The target was a CinA C-terminal domain-containing protein from Alphaproteobacteria: MPGASAYFLGGAVVYTRDARRVLMDISDEGMKGFRSSSEPYAKLLAEQMRSRFNCDWGLSETGAAGPTGNRYGDAAGHSCMAVAGPAAEVITLETGGNDRLANMQVFAATALKLLLRKLSE

The starting binder was a 124-residue nanobody: EVQLVESGGGLVRAGGSLRLSCAASLRSSDLTVSLFGWFRQDPGKEREFVAAILTLDGSTSYPDSVKGRFTISKDNARNAVYLQMNNLKPEDTAVYYCAVVVFDRASGLFLAYWGQGTQVTVSS

Predicted structure:
Amino acid sequence: MPGASAYFLGGAVVYTRDARRVLMDISDEGMKGFRSSSEPYAKLLAEQMRSRFNCDWGLSETGAAGPTGNRYGDAAGHSCMAVAGPAAEVITLETGGNDRLANMQVFAATALKLLLRKLSE
Amino acid sequence: EVQLVESGGGLVRAGGSLRLSCAASLRSSDLTVSLFGWFRQDPGKEREFVAAILTLDGSTSYPDSVKGRFTISKDNARNAVYLQMNNLKPEDTAVYYCAVVVFDRASGLFLAYWGQGTQVTVSS
């Protein structure tokens, strides 16, 4: 099993930061037509994690933890999360807050709950 | 950076109970446990999800195959997780693995770690 994801939970790779070039090997050309902090990008990340690490499930999160929003006009507390695998889902979360640490915790919990719901089905 | 030690497996008759334990040792102050989980595996088969608990809010998840019979719980002070298994059936026979998902604040990554497994055998 390759890389840092060798210790998967049920074959899932959990990912909370945009580490596109370092972890996912997604080129700038591969990013054409996508923006971070979006549902299409969350889906791309989850699918790439699953494919790159040859696991049953991929899990992704991409968002703006704060204290400010991002360059795309999303408010702080905005995040998109995706699960790829035998079942797939993409969701958007708006926490309404701007506390970076609190948002990161809620983003992480929300992404993990999405994965666990799909594992339980 | 994380070591997991499972215990509590063994042989039990159908209808009986067992309690599994798992303790996590974190070797960095940048690591926090976000999720504890239990999986199980028969030889030659894929691992099956059994139970999970989120550390942030204590929410739990179970597949239908164990719901109502198994209960996951945690002790945050000890970084430990428990699986109470009641009304055990022969089909629950498997190696049970503890898993944790930690958040590494330094890298911003979630990392999953697995224990070595503990055998549970349920006889008819």
């Amino acid at each position: 099993m390759p890389g840092a994801s060798a210790y998967f939970l049920g074959g899932a790779v959990v990912y909370t930061r945009d580490a596109r070039r370092v972890l996912m090997d997604i080129s700038d050309e591969g990013m054409k037509g996508f923006r971070s902090s979006s549902e299409p990008y969350a889906k791309l990340l989850a699918e790439q994690m699953r494919s790159r690490f040859n696991c049953d499930w991929g899990l992704s999160e991409t968002g703006a933890a704060g204290p400010t929003g991002n360059r795309y006009g999303d408010a702080a507390g905005h995040s998109c999360m995706a699960v790829a695998g035998p079942a797939a889902e993409v969701i958007t979360l708006e926490t309404g807050g701007n506390d970076r640490l609190a948002n990161m915790q809620v983003f992480a919990a929300t992404a993990l709950k999405l994965l666990l719901r799909k594992l339980s089905e | 950076e994380v070591q997991l030690v499972e215990s509590g497996g063994g042989l039990v008759r159908a209808g009986g109970s067992l309690r599994l334990s798992c303790a996590a040792s974190l070797r960095s102050s940048d690591l926090t446990v976000s999720l504890f989980g239990w999986f199980r595996q028969d030889p030659g088969k894929e691992r099956e999800f059994v139970a999970a608990i989120l550390t942030l809010d204590g929410s739990t998840s179970y597949p239908d195959s164990v719901k109502g019979r198994f209960t996951i719980s945690k002790d945050n002070a000890r970084n430990a997780v428990y699986l109470q298994m009641n009304n055990l059936k022969p089909e629950d026979t498997a190696v049970y693995y503890c898993a944790v998902v930690v958040f590494d604040r330094a890298s911003g990554l979630f990392l999953a770690y697995w224990g070595q497994g503990t055998q549970v055998t349920v006889s008819s």

The site combined a strand and its preceding loop, roughly target Tyr7 to Val14, with a helical face bearing target Leu112, Lys113 and Leu116. The nanobody's CDR3 lay along the loop and strand, while CDR2 faced the helix. Each chain is numbered sequentially, and residues belong to the binder unless assigned to the target. All structures and binding outcomes were estimated by computation, and none was measured.

## Design 1: F110Y

Computationally, the binder carrying F110Y bound comparably to the starting design, which remained the baseline. In CDR3, Phe110 had rested against target Val14 and Ala108. The more polar tyrosine only grazed target Gly10 and Ala108 in a shifted pose, a loss perhaps offset by a new hydrogen bond between Ser61 and target Ser120.

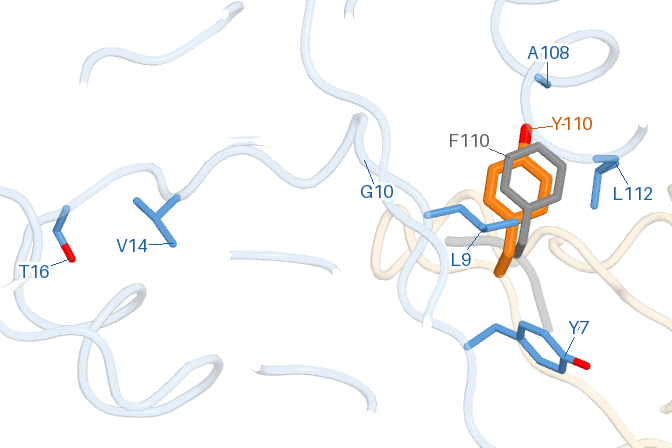
F110Y is shown with the old side chain in gray, the new one in orange, and target residues including Gly10, Val14 and Ala108 in blue. Throughout, dashed lines are the polar contacts of just the one model drawn; the text counts only contacts that most of the models share.

## Design 2: A112S

According to the prediction, the A112S variant bound better than the baseline. Ala112 in CDR3 had touched target Phe8 and made a main-chain hydrogen bond with target Tyr7. Serine kept the Phe8 contact and bonded instead to the backbone of target Phe8 and Leu9, suggesting that a small hydroxyl suited these exposed peptide groups. The pose also shifted, separating framework Glu46 from the similarly charged target Asp56. This design became the baseline.

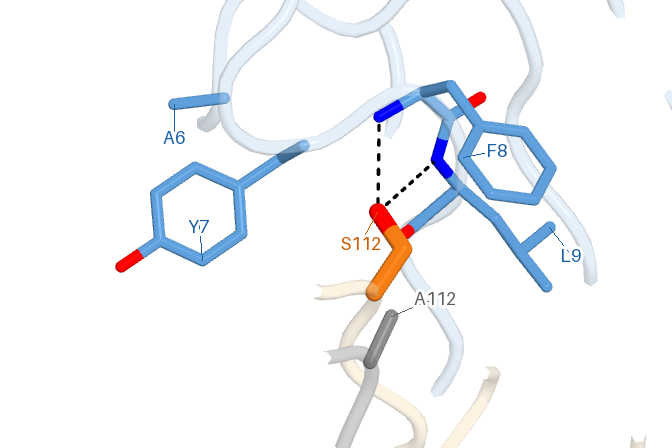
A112S is shown beside target Tyr7, Phe8 and Leu9.

## Design 3: S34V and S112A

With S34V and S112A, the binder was predicted to hold the target less firmly. In CDR1, Val34 pressed against target Leu112, which serine had scarcely reached. The restored Ala112 touched target Leu9 but lacked serine's hydrogen bonds. Their loss was the likelier cause, although the substitutions were not separated here.

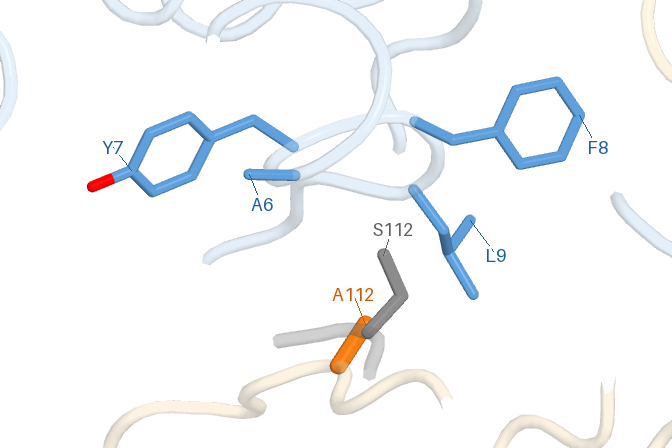
S112A is shown with target Ala6 through Leu9.

## Design 4: A52Y

Adding A52Y was expected to make binding far weaker. Ala52 in CDR2 had sat against target Leu116, and tyrosine reached both that residue and target Leu119. The added contact did not explain the decline, though the ring may have been too bulky to fit comfortably against the helix.

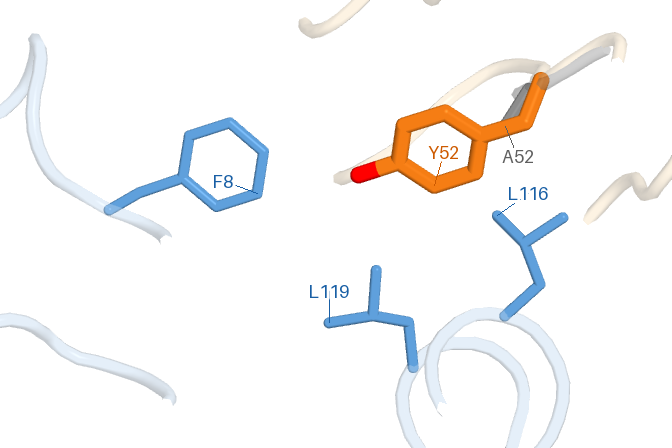
A52Y is shown near target Phe8, Leu116 and Leu119.

## Design 5: S34W and F110T

Computationally, the binder carrying S34W and F110T bound much like the baseline, and neither substitution was kept. Trp34 extended from CDR1 onto target Ala108 and Leu112 as the pose shifted. Thr110 still touched and hydrogen-bonded to target Gly11, as phenylalanine had in the baseline, but gave up target Ala108. The larger residue may have compensated for the smaller.

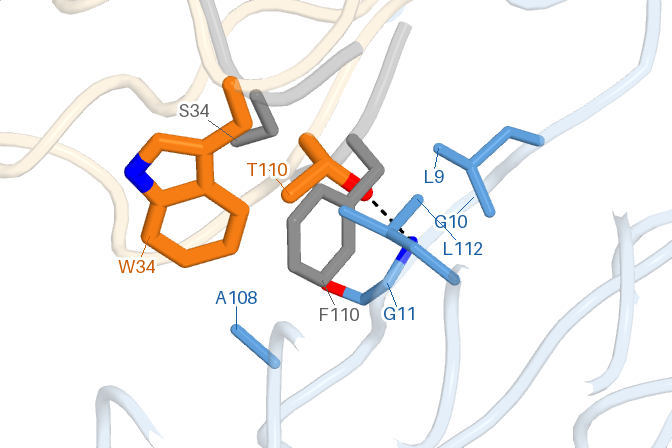
S34W and F110T are shown with target Gly11, Ala108 and Leu112.

## Design 6: V101Y

According to the prediction, the V101Y variant bound worse than the baseline. Val101 in CDR3 had nestled against target Phe8 and Leu9, whereas tyrosine met target Leu112 in an altered pose. Ser112 lost its hydrogen bond to target Leu9, and both Ser112 and framework Trp114 lost their packing against target Phe8. The large ring apparently unsettled this cluster.

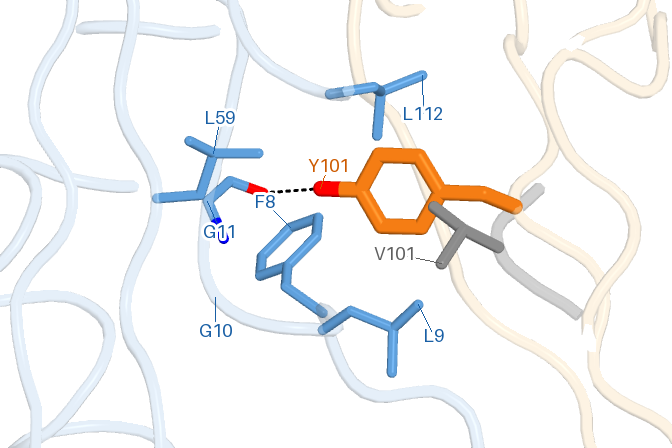
V101Y is shown among target Phe8, Leu9 and Leu112.

## Design 7: L54S and S61Y

With L54S and S61Y, both in CDR2, the modelled binder held the target far less firmly. Leu54 had covered target Leu112, Lys113 and Leu116, while serine merely brushed the lysine. Tyr61 reached target Lys113 and Leu116, but the pose moved and Ser112 lost its bond to target Leu9. Either the missing hydrophobic cover or the added bulk could have been responsible.

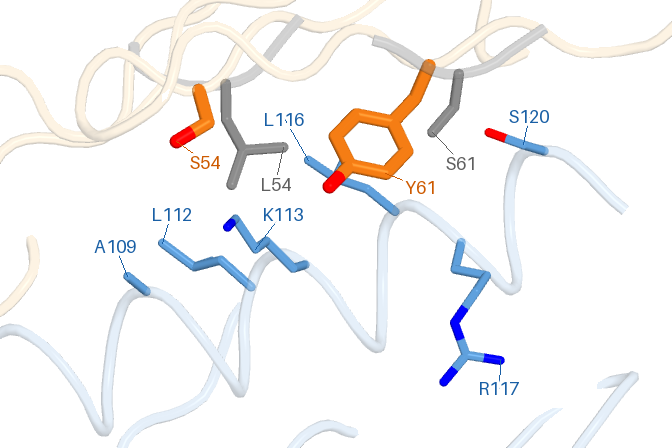
L54S and S61Y are shown along target Leu112, Lys113, Leu116 and Ser120.

## Design 8: S61P

Adding S61P was expected to weaken binding. Ser61 had lightly touched target Leu116 and Ser120, and proline retained only a glancing contact with the leucine. The pose shifted and, despite new contacts elsewhere, Leu54 came away from target Leu112 and Leu116. Proline's constrained backbone may have changed how CDR2 met the helix.

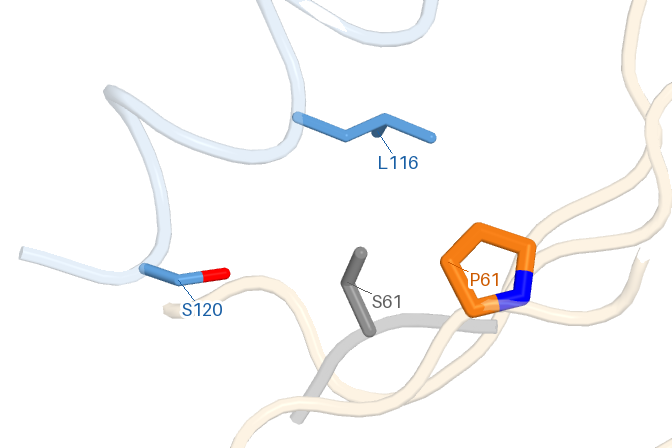
S61P is shown beside target Leu116 and Ser120.

## Design 9: S61L

Computationally, the binder carrying S61L compared very unfavorably with the baseline. Leucine made fuller contact with target Leu116 than serine had, but Leu54 again lost target Leu112 and Leu116. Together, the variants suggested that a small serine at position 61 let the rest of CDR2 settle onto the helix.

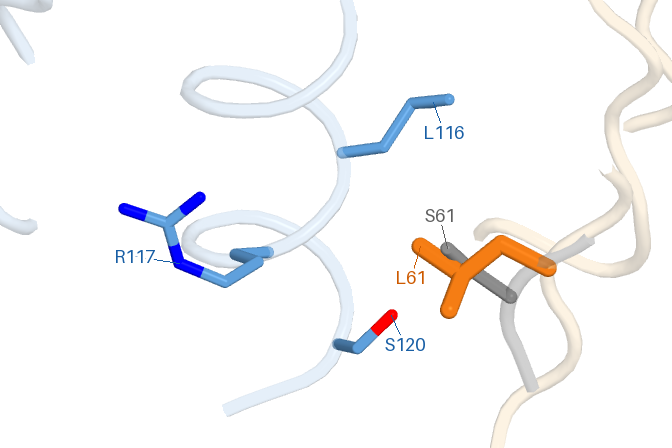
S61L is shown with target Leu116, Arg117 and Ser120.

## Design 10: A52G and L111Y

According to the prediction, the variant with A52G and L111Y bound about as well as the baseline, which was retained. Glycine loosened the contact of position 52 with target Leu116. In CDR3, Tyr111 only skimmed target Tyr7 and Leu9, where leucine had leaned on the former. A new contact between framework Phe39 and target Leu119 may have balanced these losses.

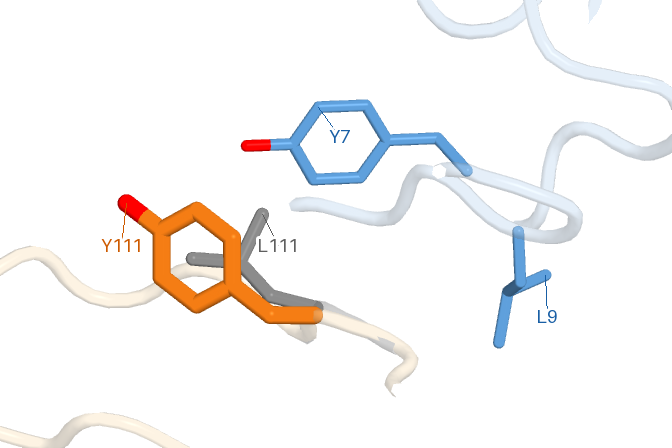
L111Y is shown next to target Tyr7 and Leu9.

## Design 11: G108R and F110Y

With G108R and F110Y, the binder was predicted to hold the target more firmly. Both CDR3 positions kept their main-chain hydrogen bonds, 108 with target Val13 and 110 with target Gly11. Arg108 added packing against target Val13 and Tyr15, despite lying near the positive target Arg100. Tyr110 left target Ala108 for Val13 and Leu59 and hydrogen-bonded to target Glu61, while Phe103 also gained contact with target Val13.

The side chains thus appeared to reinforce an existing backbone pairing. F110Y alone had made little difference in the starting design, so the gain could not be assigned to either substitution. Both joined A112S in the new baseline.

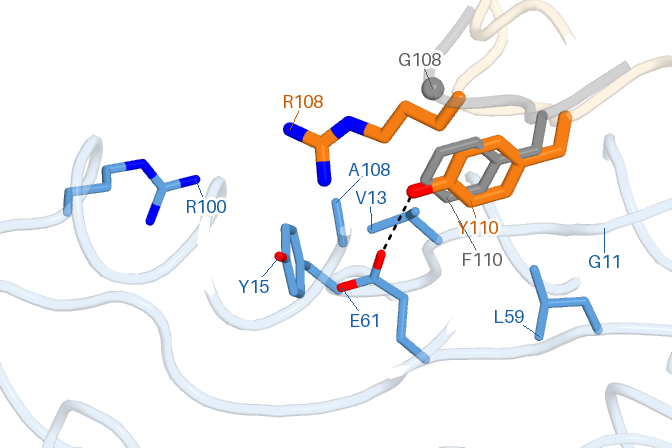
G108R and F110Y are shown with target Gly11, Val13, Tyr15, Leu59, Glu61 and Arg100.

## Design 12: L111I

Adding L111I was expected to make binding weaker. Both isomers made only marginal contact with target Leu9, but the neighbors changed: Tyr110 lost its hydrogen bond to target Glu61, Leu109 left target Met49, and Phe103 left target Val13. Branching closer to the backbone may have distorted this stretch of CDR3.

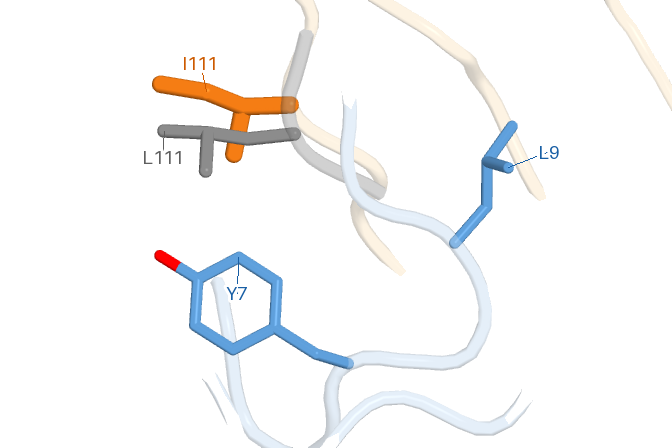
L111I is shown near target Tyr7 and Leu9.

## Design 13: L56R and Y110N

Computationally, the binder carrying L56R and Y110N bound far less favorably than the baseline. Leu56 in CDR2 had touched target Gln105, and Tyr110 had engaged target Gly11, Val13, Leu59 and Glu61. The variant could not be placed reliably on the target, so its contacts were unknown. Loss of the aromatic ring was a plausible cause, but the arginine could also have contributed.

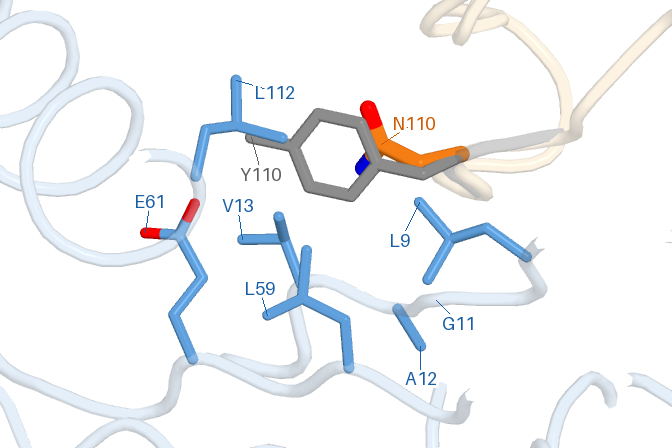
Y110N is shown laid onto the earlier design's pose, near target Gly11, Val13, Leu59 and Glu61.

## Design 14: L56F

According to the prediction, the L56F variant bound much as the baseline did, and it was not carried forward. The ring exchanged leucine's contact with target Gln105 for one with target Ala109, while Ala52 slipped off target Leu116. The position seemed to tolerate either hydrophobic residue.

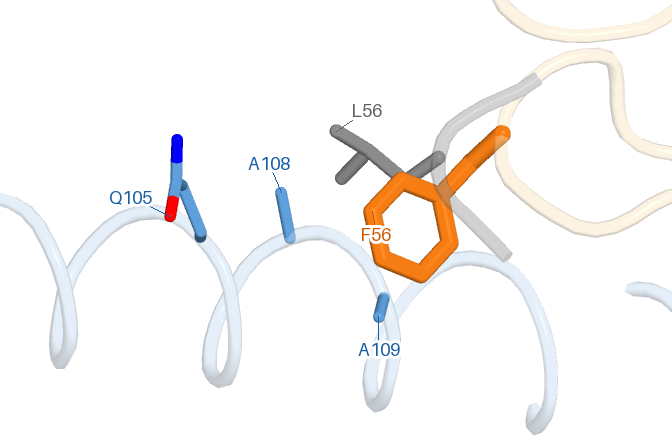
L56F is shown with target Gln105, Ala108 and Ala109.

## Design 15: S59E

With S59E, the modelled binder held the target about as firmly, and the baseline stood. In CDR2, serine's hydrogen bond to target Lys113 gave way to packing and a salt bridge. That lysine already paired with Asp57, so a second carboxylate may have added little after the cost of shedding water.

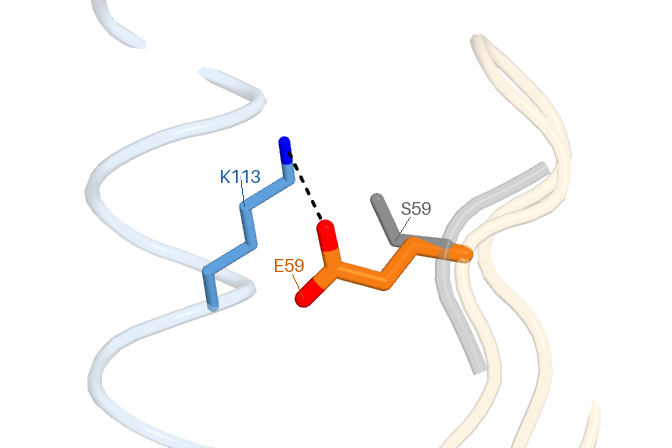
S59E is shown beside target Lys113.

## The resulting interface

The best design overall was design 11, carrying A112S, G108R and F110Y: EVQLVESGGGLVRAGGSLRLSCAASLRSSDLTVSLFGWFRQDPGKEREFVAAILTLDGSTSYPDSVKGRFTISKDNARNAVYLQMNNLKPEDTAVYYCAVVVFDRASRLYLSYWGQGTQVTVSS

It was predicted to bind far better than the starting nanobody, with moderate confidence in the modelled interface.

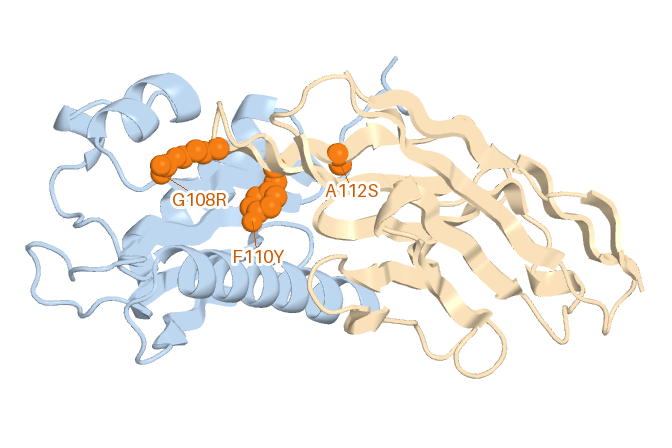
The final complex is shown with the target in pale blue, the binder in pale orange, and the side chains changed from the start as orange spheres.

Along the target's strand and loop, the predictions favored backbone pairing supported by side chains. They preferred a small hydroxyl at binder position 112, against target Phe8 and Leu9, and the combination of a long Arg108 with an aromatic, hydrogen-bonding Tyr110 around target Val13 and Glu61. Compact Val101 and aromatic Trp114 covered target Phe8. On the helix, the favored arrangement placed hydrophobic Leu54 across target Leu112 and Leu116, with small residues at 52 and 61 and polar Asp57 and Ser59 meeting target Lys113.

The predictions disfavored tyrosine at binder position 52 or 101, proline or leucine at 61, and isoleucine at 111, as well as the paired substitutions that replaced Leu54 or Tyr110 with a small polar residue. A new local contact generally did not pay when it displaced neighbors already seated on the target.